The binder covers a mostly helical surface of a DUF7147 domain-containing protein from Bacillaceae, where exposed hydrophobic side chains lie among glutamines and glutamates. It is a nanobody (VHH), and its residues, like the target's, are numbered sequentially along the chain rather than by an antibody scheme.

Target: MNQRVIKLGNGYADFFELMELAVTNQSRLIACFQLETLDDRISLGIVLKPAKHPSTFMPIYLCLEGFKRDSKRVHQFQEFANQEGHTLHTVAVKPLNLFYDDEQYARYLIGLLRSQRVLPPMG

Starting binder: EVQLVESGGGLVQPGGSLRLSCVGSGRIDSNYSPGWYRQAPGQEPEFLARIGRDGGTIYADSVKGRFTISRDLAKSTVYLQMDYLKPEDTAVYYCNAFDFKEMEFAWGQGTQVTVSS

This is the structural model for those sequences.
């Protein structure tokens, strides 16, 4: 698969890591997105182009279900996306706990993100 | 909050070189990730280059191999060396720095670069 979900944690240090990845890889940044469950659990994510070498996959870095809709971190992420000229994609999702494991969730998420045009289609 | 001031812009012939400087009024230390953007009239700002917190550099494909970002921490100064300039490089050039404490950018006011054919 050319697209791979890479789950970061759901705390402040993990949000810092997400932002560091986004800022230090700006030339590869394709999209910024947030996932929202019905009960106000927010995930924040970025999509990068594949690294030139040695990587051949498109990483999707994700801080999963660690935030609330009106939290400071969600606001900061939205402002970052806006300043980078990316429309922040907001996507309604099923909560992680409805899935058997991370692989099943990742497949669901990738399919959903393609349908929402957050990800380019895979061949 | 750091204030940023760009300098070194001007008029240059195609094929020429310029070195831009960006001086911070406060410390530009390891909590900041400085970078350069440009904006031509009627266009959106274009990312050019950035220094990560670890000192690693990244470049937009449009300038890779021609532009070099560097910094001098003691002088709180960030540089953009621009070589083999083309008329399409004509723009206002801005430095910025991402502040990892506040999770936001600080921007300079810009310096004009004009590459005349």
């Amino acid at each position: 698969m050319n697209q791979r979900v890479i789950k970061l944690g759901n705390g402040y240090a993990d949000f810092f890591e997400l932002m560091e990845l986004a800022v230090t890889n700006q030339s590869r940044l394709i999209a910024c997105f947030q996932l929202e469950t019905l009960d106000d659990r927010i995930s924040l994510g970025i999509v990068l182009k594949p690294a030139k070498h040695p990587s051949t996959f498109m990483p999707i870095y994700l801080c999963l279900e660690g935030f609330k809709r009106d939290s400071k971190r969600v606001h900061q992420f939205q402002e970052f996306a806006n300043q980078e000229g990316h429309t922040l994609h907001t996507v309604a999702v099923k909560p992680l706990n409805l899935f058997y494991d991370d692989e099943q969730y990742a497949r669901y998420l990738i399919g959903l993100l393609r349908s929402q045009r957050v990800l380019p289609p895979m061949g | 909050e750091v204030q940023l001031v760009e300098s070194g812009g001007g008029l240059v012939q195609p094929g020429g070189s310029l070195r831009l400087s960006c001086v911070g009024s406060g410390r530009i230390d390891s909590n900041y990730s400085p970078g350069w953007y440009r904006q031509a009239p009627g266009q959106e700002p274009e990312f050019l280059a950035r220094i990560g917190r670890d000192g690693g550099t990244i470049y937009a494909d449009s300038v890779k191999g021609r532009f070099t970002i560097s910094r001098d921490l003691a002088k709180s100064t960030v540089y953009l060396q621009m070589d083999y300039l083309k008329p399409e490089d004509t723009a206002v050039y801005y430095c910025n720095a991402f502040d990892f404490k506040e999770m936001e950018f600080a921007w300079g006011q810009g310096t004009q670069v004009t590459v005349s054919s």

All the structures and outcomes here are computed, not measured, and come from evaluating predicted interfaces.

At the start, the binder's CDR3 lays F98, F100, M103 and F105 over a greasy patch formed by the target's F15, F16, M19, V23 and F80. In CDR2, R53 makes a salt bridge with target E20, and R50 hydrogen-bonds to target Q26. Two framework residues also take part: F47 rests on Q26, and Y37 hydrogen-bonds to Q26 and target E84. Each candidate mutates the binder and is compared with the best design so far, initially this one.

## Candidate 1: S33R+F98E

With S33R+F98E on the binder, predicted binding falls sharply. S33 in CDR1 only grazes target V23, while F98 packs against target M19 and V23. The variant cannot be placed confidently, so its contacts are unknown. Both mutations bring charge to a hydrophobic surface, and either could be responsible.

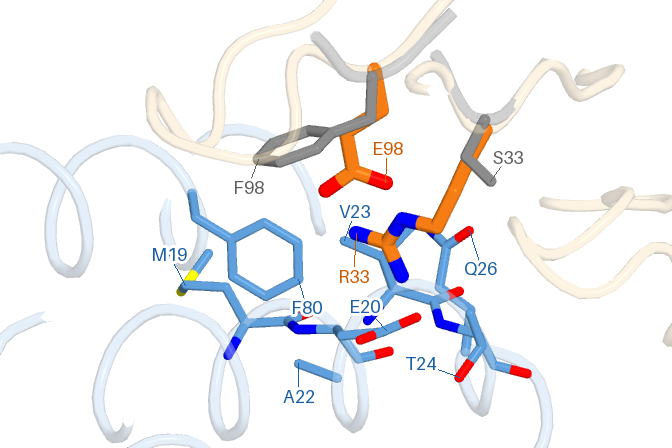
S33R+F98E overlaid on the earlier pose near target M19, V23 and F80, with old side chains gray, new ones orange and target residues blue. The close-ups each come from a single predicted structure, whose polar contacts are dashed; only those that persist from model to model count as bonds in the text.

## Candidate 2: R50T+F98Y

The R50T+F98Y variant is predicted to be a much weaker binder, and has no reliable pose. R50 lies against target V23 and Q26 and hydrogen-bonds to the latter, a reach that threonine probably lacks. Tyrosine keeps the ring at 98 but adds a hydroxyl in greasy surroundings. The two effects cannot be separated.

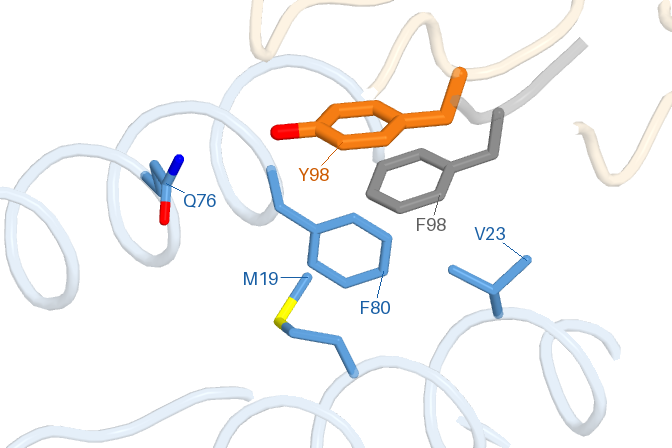
F98Y overlaid on the earlier pose, near target M19, V23 and F80.

## Candidate 3: S33A

S33A appears unfavorable to predicted binding. The serine's slight touch on target V23 does not explain this, and the alanine variant has no dependable pose. Perhaps the lost hydroxyl helps shape the binder's own loops.

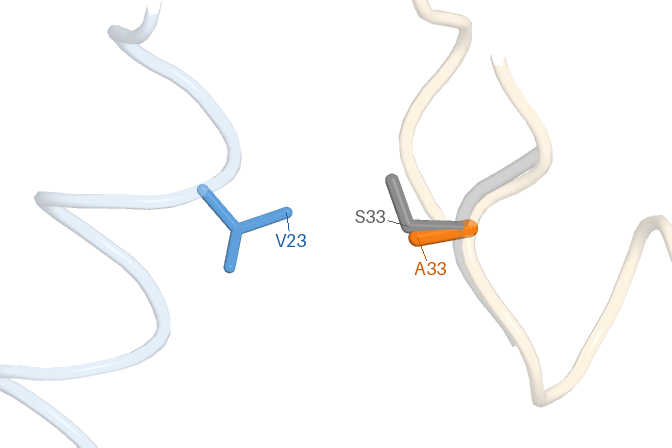
S33A overlaid on the earlier pose, beside target V23.

## Candidate 4: F100R+E102Q

F100R+E102Q is expected to bind far more loosely, and its placement is uncertain. The F100 ring covers target F16, E20 and V23, and E102 makes a backbone hydrogen bond with target Q76. Glutamine could in principle keep that bond, which casts suspicion on the lost ring, though neither mutation is tested alone.

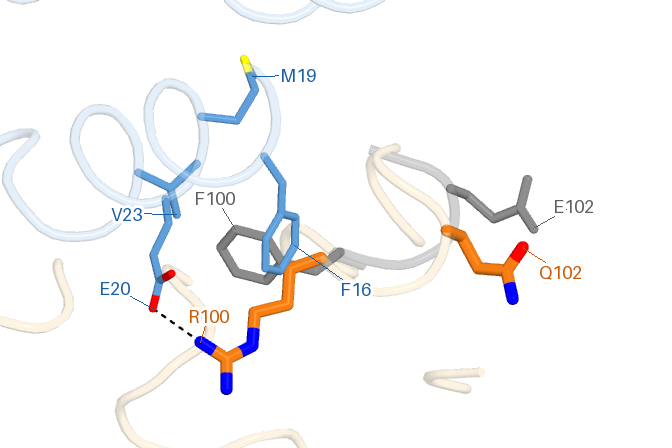
F100R+E102Q, with target F16, M19, E20 and V23.

## Candidate 5: Y59A+F100Y

Y59A+F100Y lowers predicted binding steeply and leaves no trustworthy pose. Y59 in CDR2 only brushes target S27, but removing so large a side chain could unsettle the binder itself. At 100, the ring that meets target F16, E20 and V23 gains a hydroxyl. This pair does not reveal which change matters.

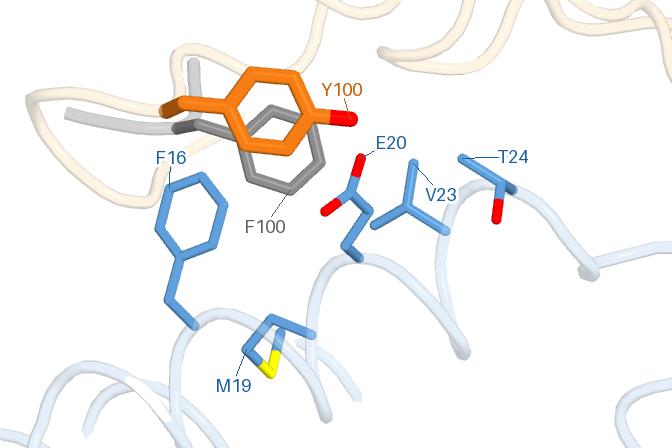
F100Y overlaid on the earlier pose, near target F16, E20 and V23.

## Candidate 6: M103F+F105Y

The M103F+F105Y variant is modelled as the weaker binder, without a settled pose. Flexible M103 fits among target F15, F16, M19 and Q76, where a rigid ring may not. F105 packs against target F80 and Q83, and an added hydroxyl could also disturb that fit.

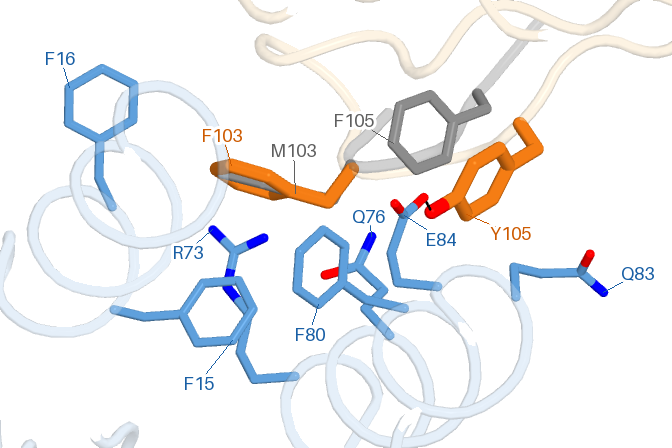
M103F+F105Y, with target F15, F16, Q76, F80 and Q83.

## Candidate 7: S33N+Y59W

S33N+Y59W seems to work against binding in the prediction. The original residues make only glancing contact, S33 with target V23 and Y59 with target S27, and the variant's pose is unresolved. Both replacements are larger, so crowding is possible, but the contacts offer no firm explanation.

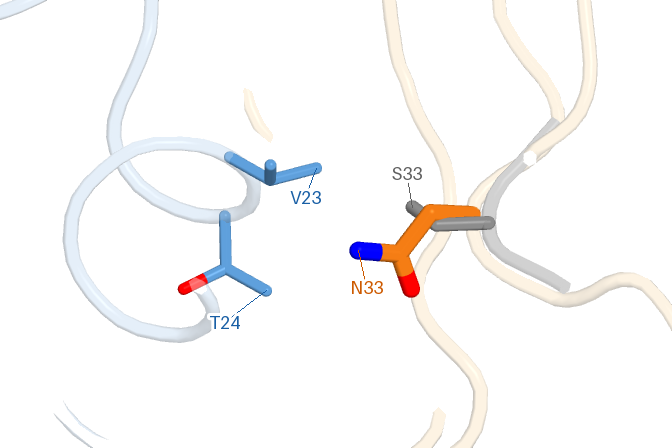
S33N overlaid on the earlier pose, near target V23 and T24.

## Candidate 8: I28L

I28L is expected to bind about as well as the best design so far. Neither isoleucine nor leucine at this CDR1 position touches the target consistently. Elsewhere, binder I58 loses its packing on target Q26 at no evident cost. The starting design remains the best so far.

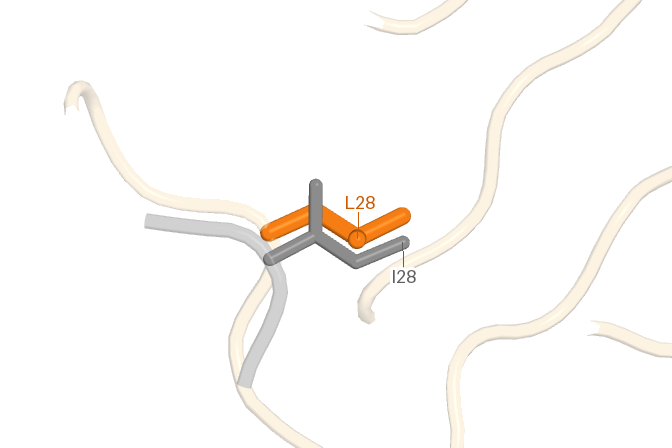
I28L, with no target residue close enough to be drawn.

## Candidate 9: E102T+F105Y

With E102T+F105Y, computed binding goes down and no pose is convincing. Branched threonine might bend the backbone through which E102 bonds to target Q76. F105Y, beside target F80 and Q83, has now featured in two weaker candidates, but always with another mutation.

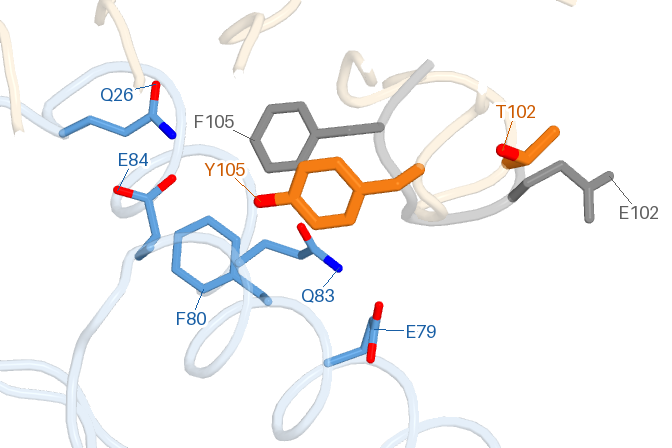
E102T+F105Y, with target F80, Q83 and E84.

## Candidate 10: F98D+F105A

The F98D+F105A variant is predicted to be far weaker and cannot be positioned reliably. It removes two rings, one from target M19 and V23 and the other from target F80 and Q83. Charged aspartate and tiny alanine are plausibly both poor covers for this surface.

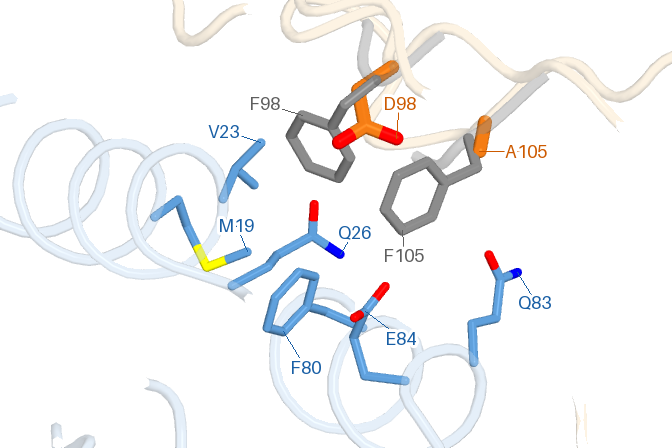
F98D+F105A overlaid on the earlier pose, near target M19, V23, F80 and Q83.

## Candidate 11: R50I

R50I appears highly unfavorable to predicted binding, and yields no clear pose. Isoleucine is hydrophobic enough for target V23, but its side chain cannot make the arginine's hydrogen bond to target Q26. This single mutation suggests that the position needs length and a polar tip, consistent with the earlier candidate containing R50T.

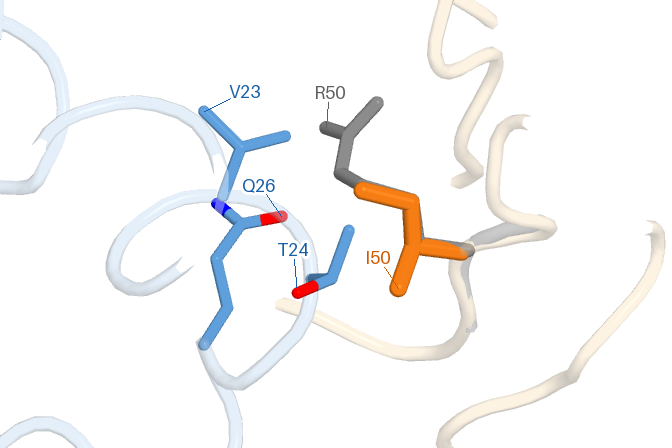
R50I overlaid on the earlier pose, near target V23, T24 and Q26.

## Candidate 12: I58F+F98S

I58F+F98S is expected to bind much more loosely, with its placement again in doubt. I58 in CDR2 rests on target Q26, in a polar stretch that may not welcome a bulky ring. Serine at 98 is probably too small to cover target M19 and V23. Either could account for the loss.

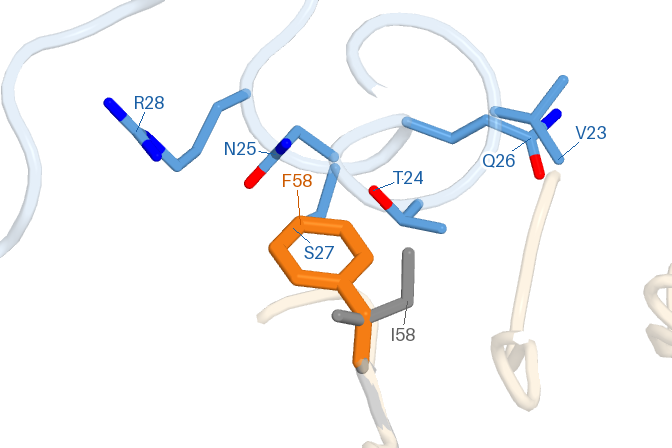
I58F overlaid on the earlier pose, near target N25, Q26 and S27.

## Candidate 13: F98I+F105H

F98I+F105H brings a large drop in predicted binding, and no credible pose. Isoleucine keeps hydrophobic character by target M19 and V23 but loses the flat ring, while histidine offers target F80 a smaller, more polar one. Shape may matter here as well as greasiness.

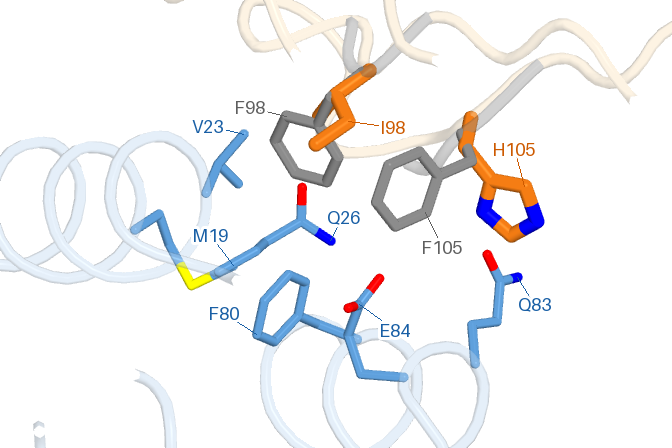
F98I+F105H overlaid on the earlier pose, near target M19, V23, F80 and Q83.

## Candidate 14: G52A

The G52A variant is predicted to be the stronger binder. Glycine and alanine at this CDR2 position both just graze target T24. Elsewhere, binder D61 gains a salt bridge with target K52, and binder I58 stops packing on target Q26. The methyl group may stiffen the loop or slightly shift how the binder sits. G52A is carried forward into the new best design so far.

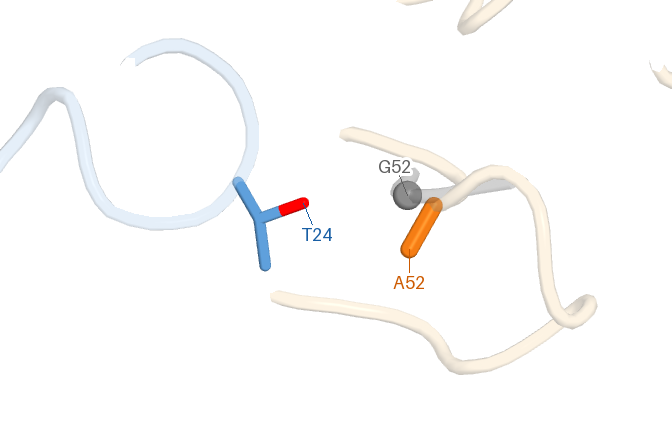
G52A, beside target T24.

## Candidate 15: I28L+I58D

I28L+I58D appears strongly favorable to predicted binding. Position 28 still makes no lasting contact. I58, which by now leans on target T24, gives way to an aspartate that packs against target N25 and S27. It hydrogen-bonds to the backbone of Q26 and S27 and makes a further bond to S27.

Binder Y37, R50 and A52 also gain packing on target E84, Q26 and T24 respectively, although binder D61 loses its salt bridge. Since I28L alone made little difference earlier, I58D probably drives the gain: a short carboxylate is well suited to accepting bonds from backbone NH groups and a serine hydroxyl. Both mutations are carried forward.

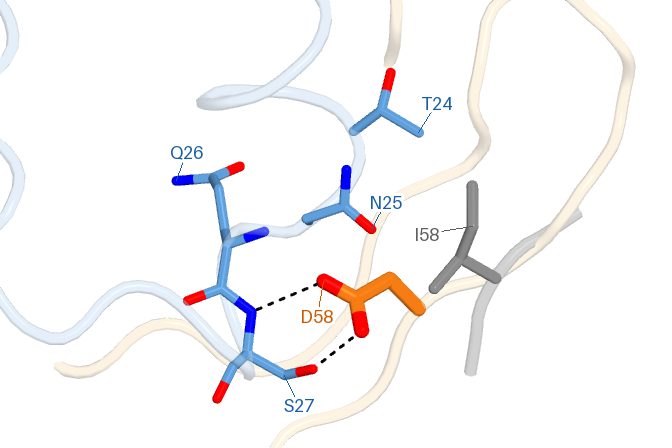
I58D, with target T24, N25, Q26 and S27.

## Candidate 16: R53E

R53E is expected to bind far more loosely than the best design so far. R53 packs against target F16 and pairs with target E20. The variant has no secure pose, but reversing the charge would presumably turn that attraction into repulsion.

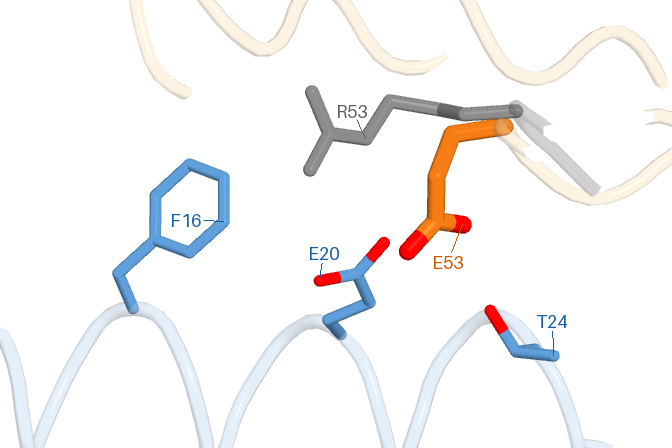
R53E overlaid on the earlier pose, near target F16, E20 and T24.

## Candidate 17: R53N

With R53N, predicted binding falls heavily and the pose is undetermined. Asparagine is neutral, so repulsion alone cannot explain both results at this position. The binder more likely depends on the arginine's salt bridge to target E20, its long contact with target F16, or both.

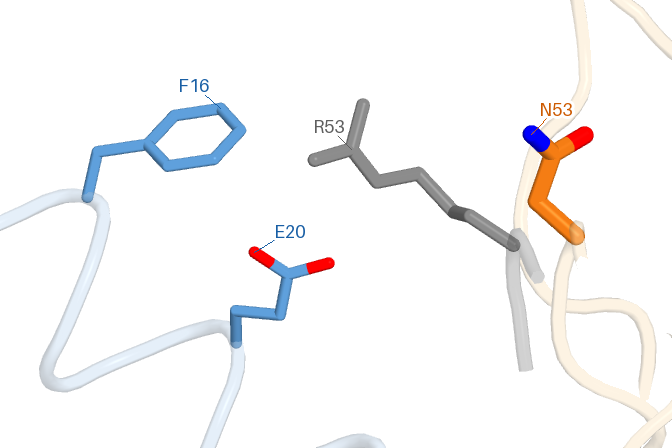
R53N overlaid on the earlier pose, near target F16 and E20.

## Candidate 18: F100Y+E104K

The F100Y+E104K variant is modelled as the stronger binder. Y100 keeps the ring's packing on target F16 and E20 but loses V23. Neither glutamate nor lysine at 104 in CDR3 holds a steady contact. Binder F105 gains packing on target Q83, while binder Y37 loses its packing on target E84.

These shifts do not clearly explain the gain, and neither mutation can claim it alone. Tyrosine is evidently acceptable at 100 here, hinting that Y59A caused the earlier loss, though the background differs. Both mutations are kept.

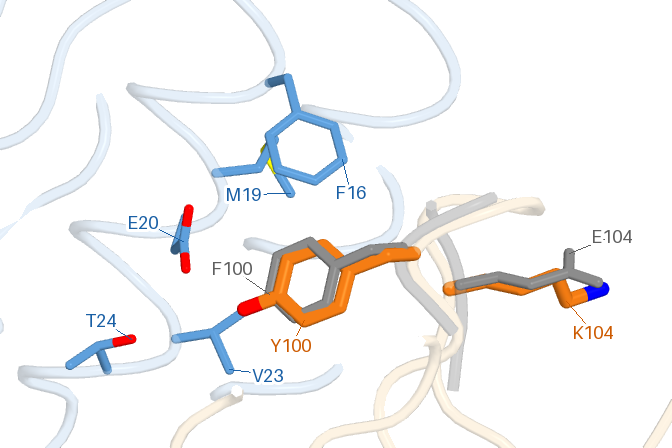
F100Y+E104K, with target F16, M19, E20 and V23.

## What this target wants from a binder

The best design overall is candidate 18, carrying I28L+G52A+I58D+F100Y+E104K. It has a confidently modelled interface and is predicted to bind far better than the start.

Final binder: EVQLVESGGGLVQPGGSLRLSCVGSGRLDSNYSPGWYRQAPGQEPEFLARIARDGGTDYADSVKGRFTISRDLAKSTVYLQMDYLKPEDTAVYYCNAFDYKEMKFAWGQGTQVTVSS

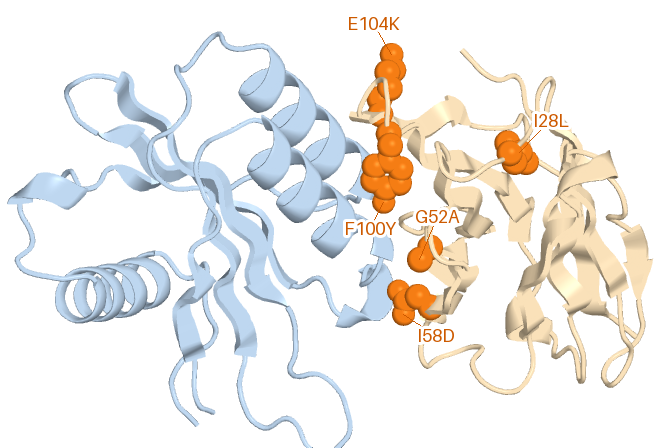
The final complex, with the target pale blue, the binder pale orange and side chains that differ from the start as orange spheres.

The predictions favor large, mostly hydrophobic CDR3 side chains over the target's F15, F16, M19, V23 and F80. That means F98, M103 and F105, with an aromatic ring at 100. Every candidate altering 98, 103 or 105 is predicted to be weaker, though always with two mutations at once.

Around that patch, they favor specific polar partners: R53 for target E20, R50 for target Q26, and a short acidic residue at 58 for the target's Q26 backbone and S27. A small alanine at binder position 52 suits target T24. The final model also retains the bonds of Y37 to target Q26 and E84, the packing of F47 on Q26, and the backbone bond of E102 to target Q76. Binder D61 again pairs with target K52, although the like charge of binder K64 sits close by.

The predictions argue against replacing either arginine, stripping rings from the hydrophobic patch, or assuming that lightly touching residues such as S33 and Y59 are free to change.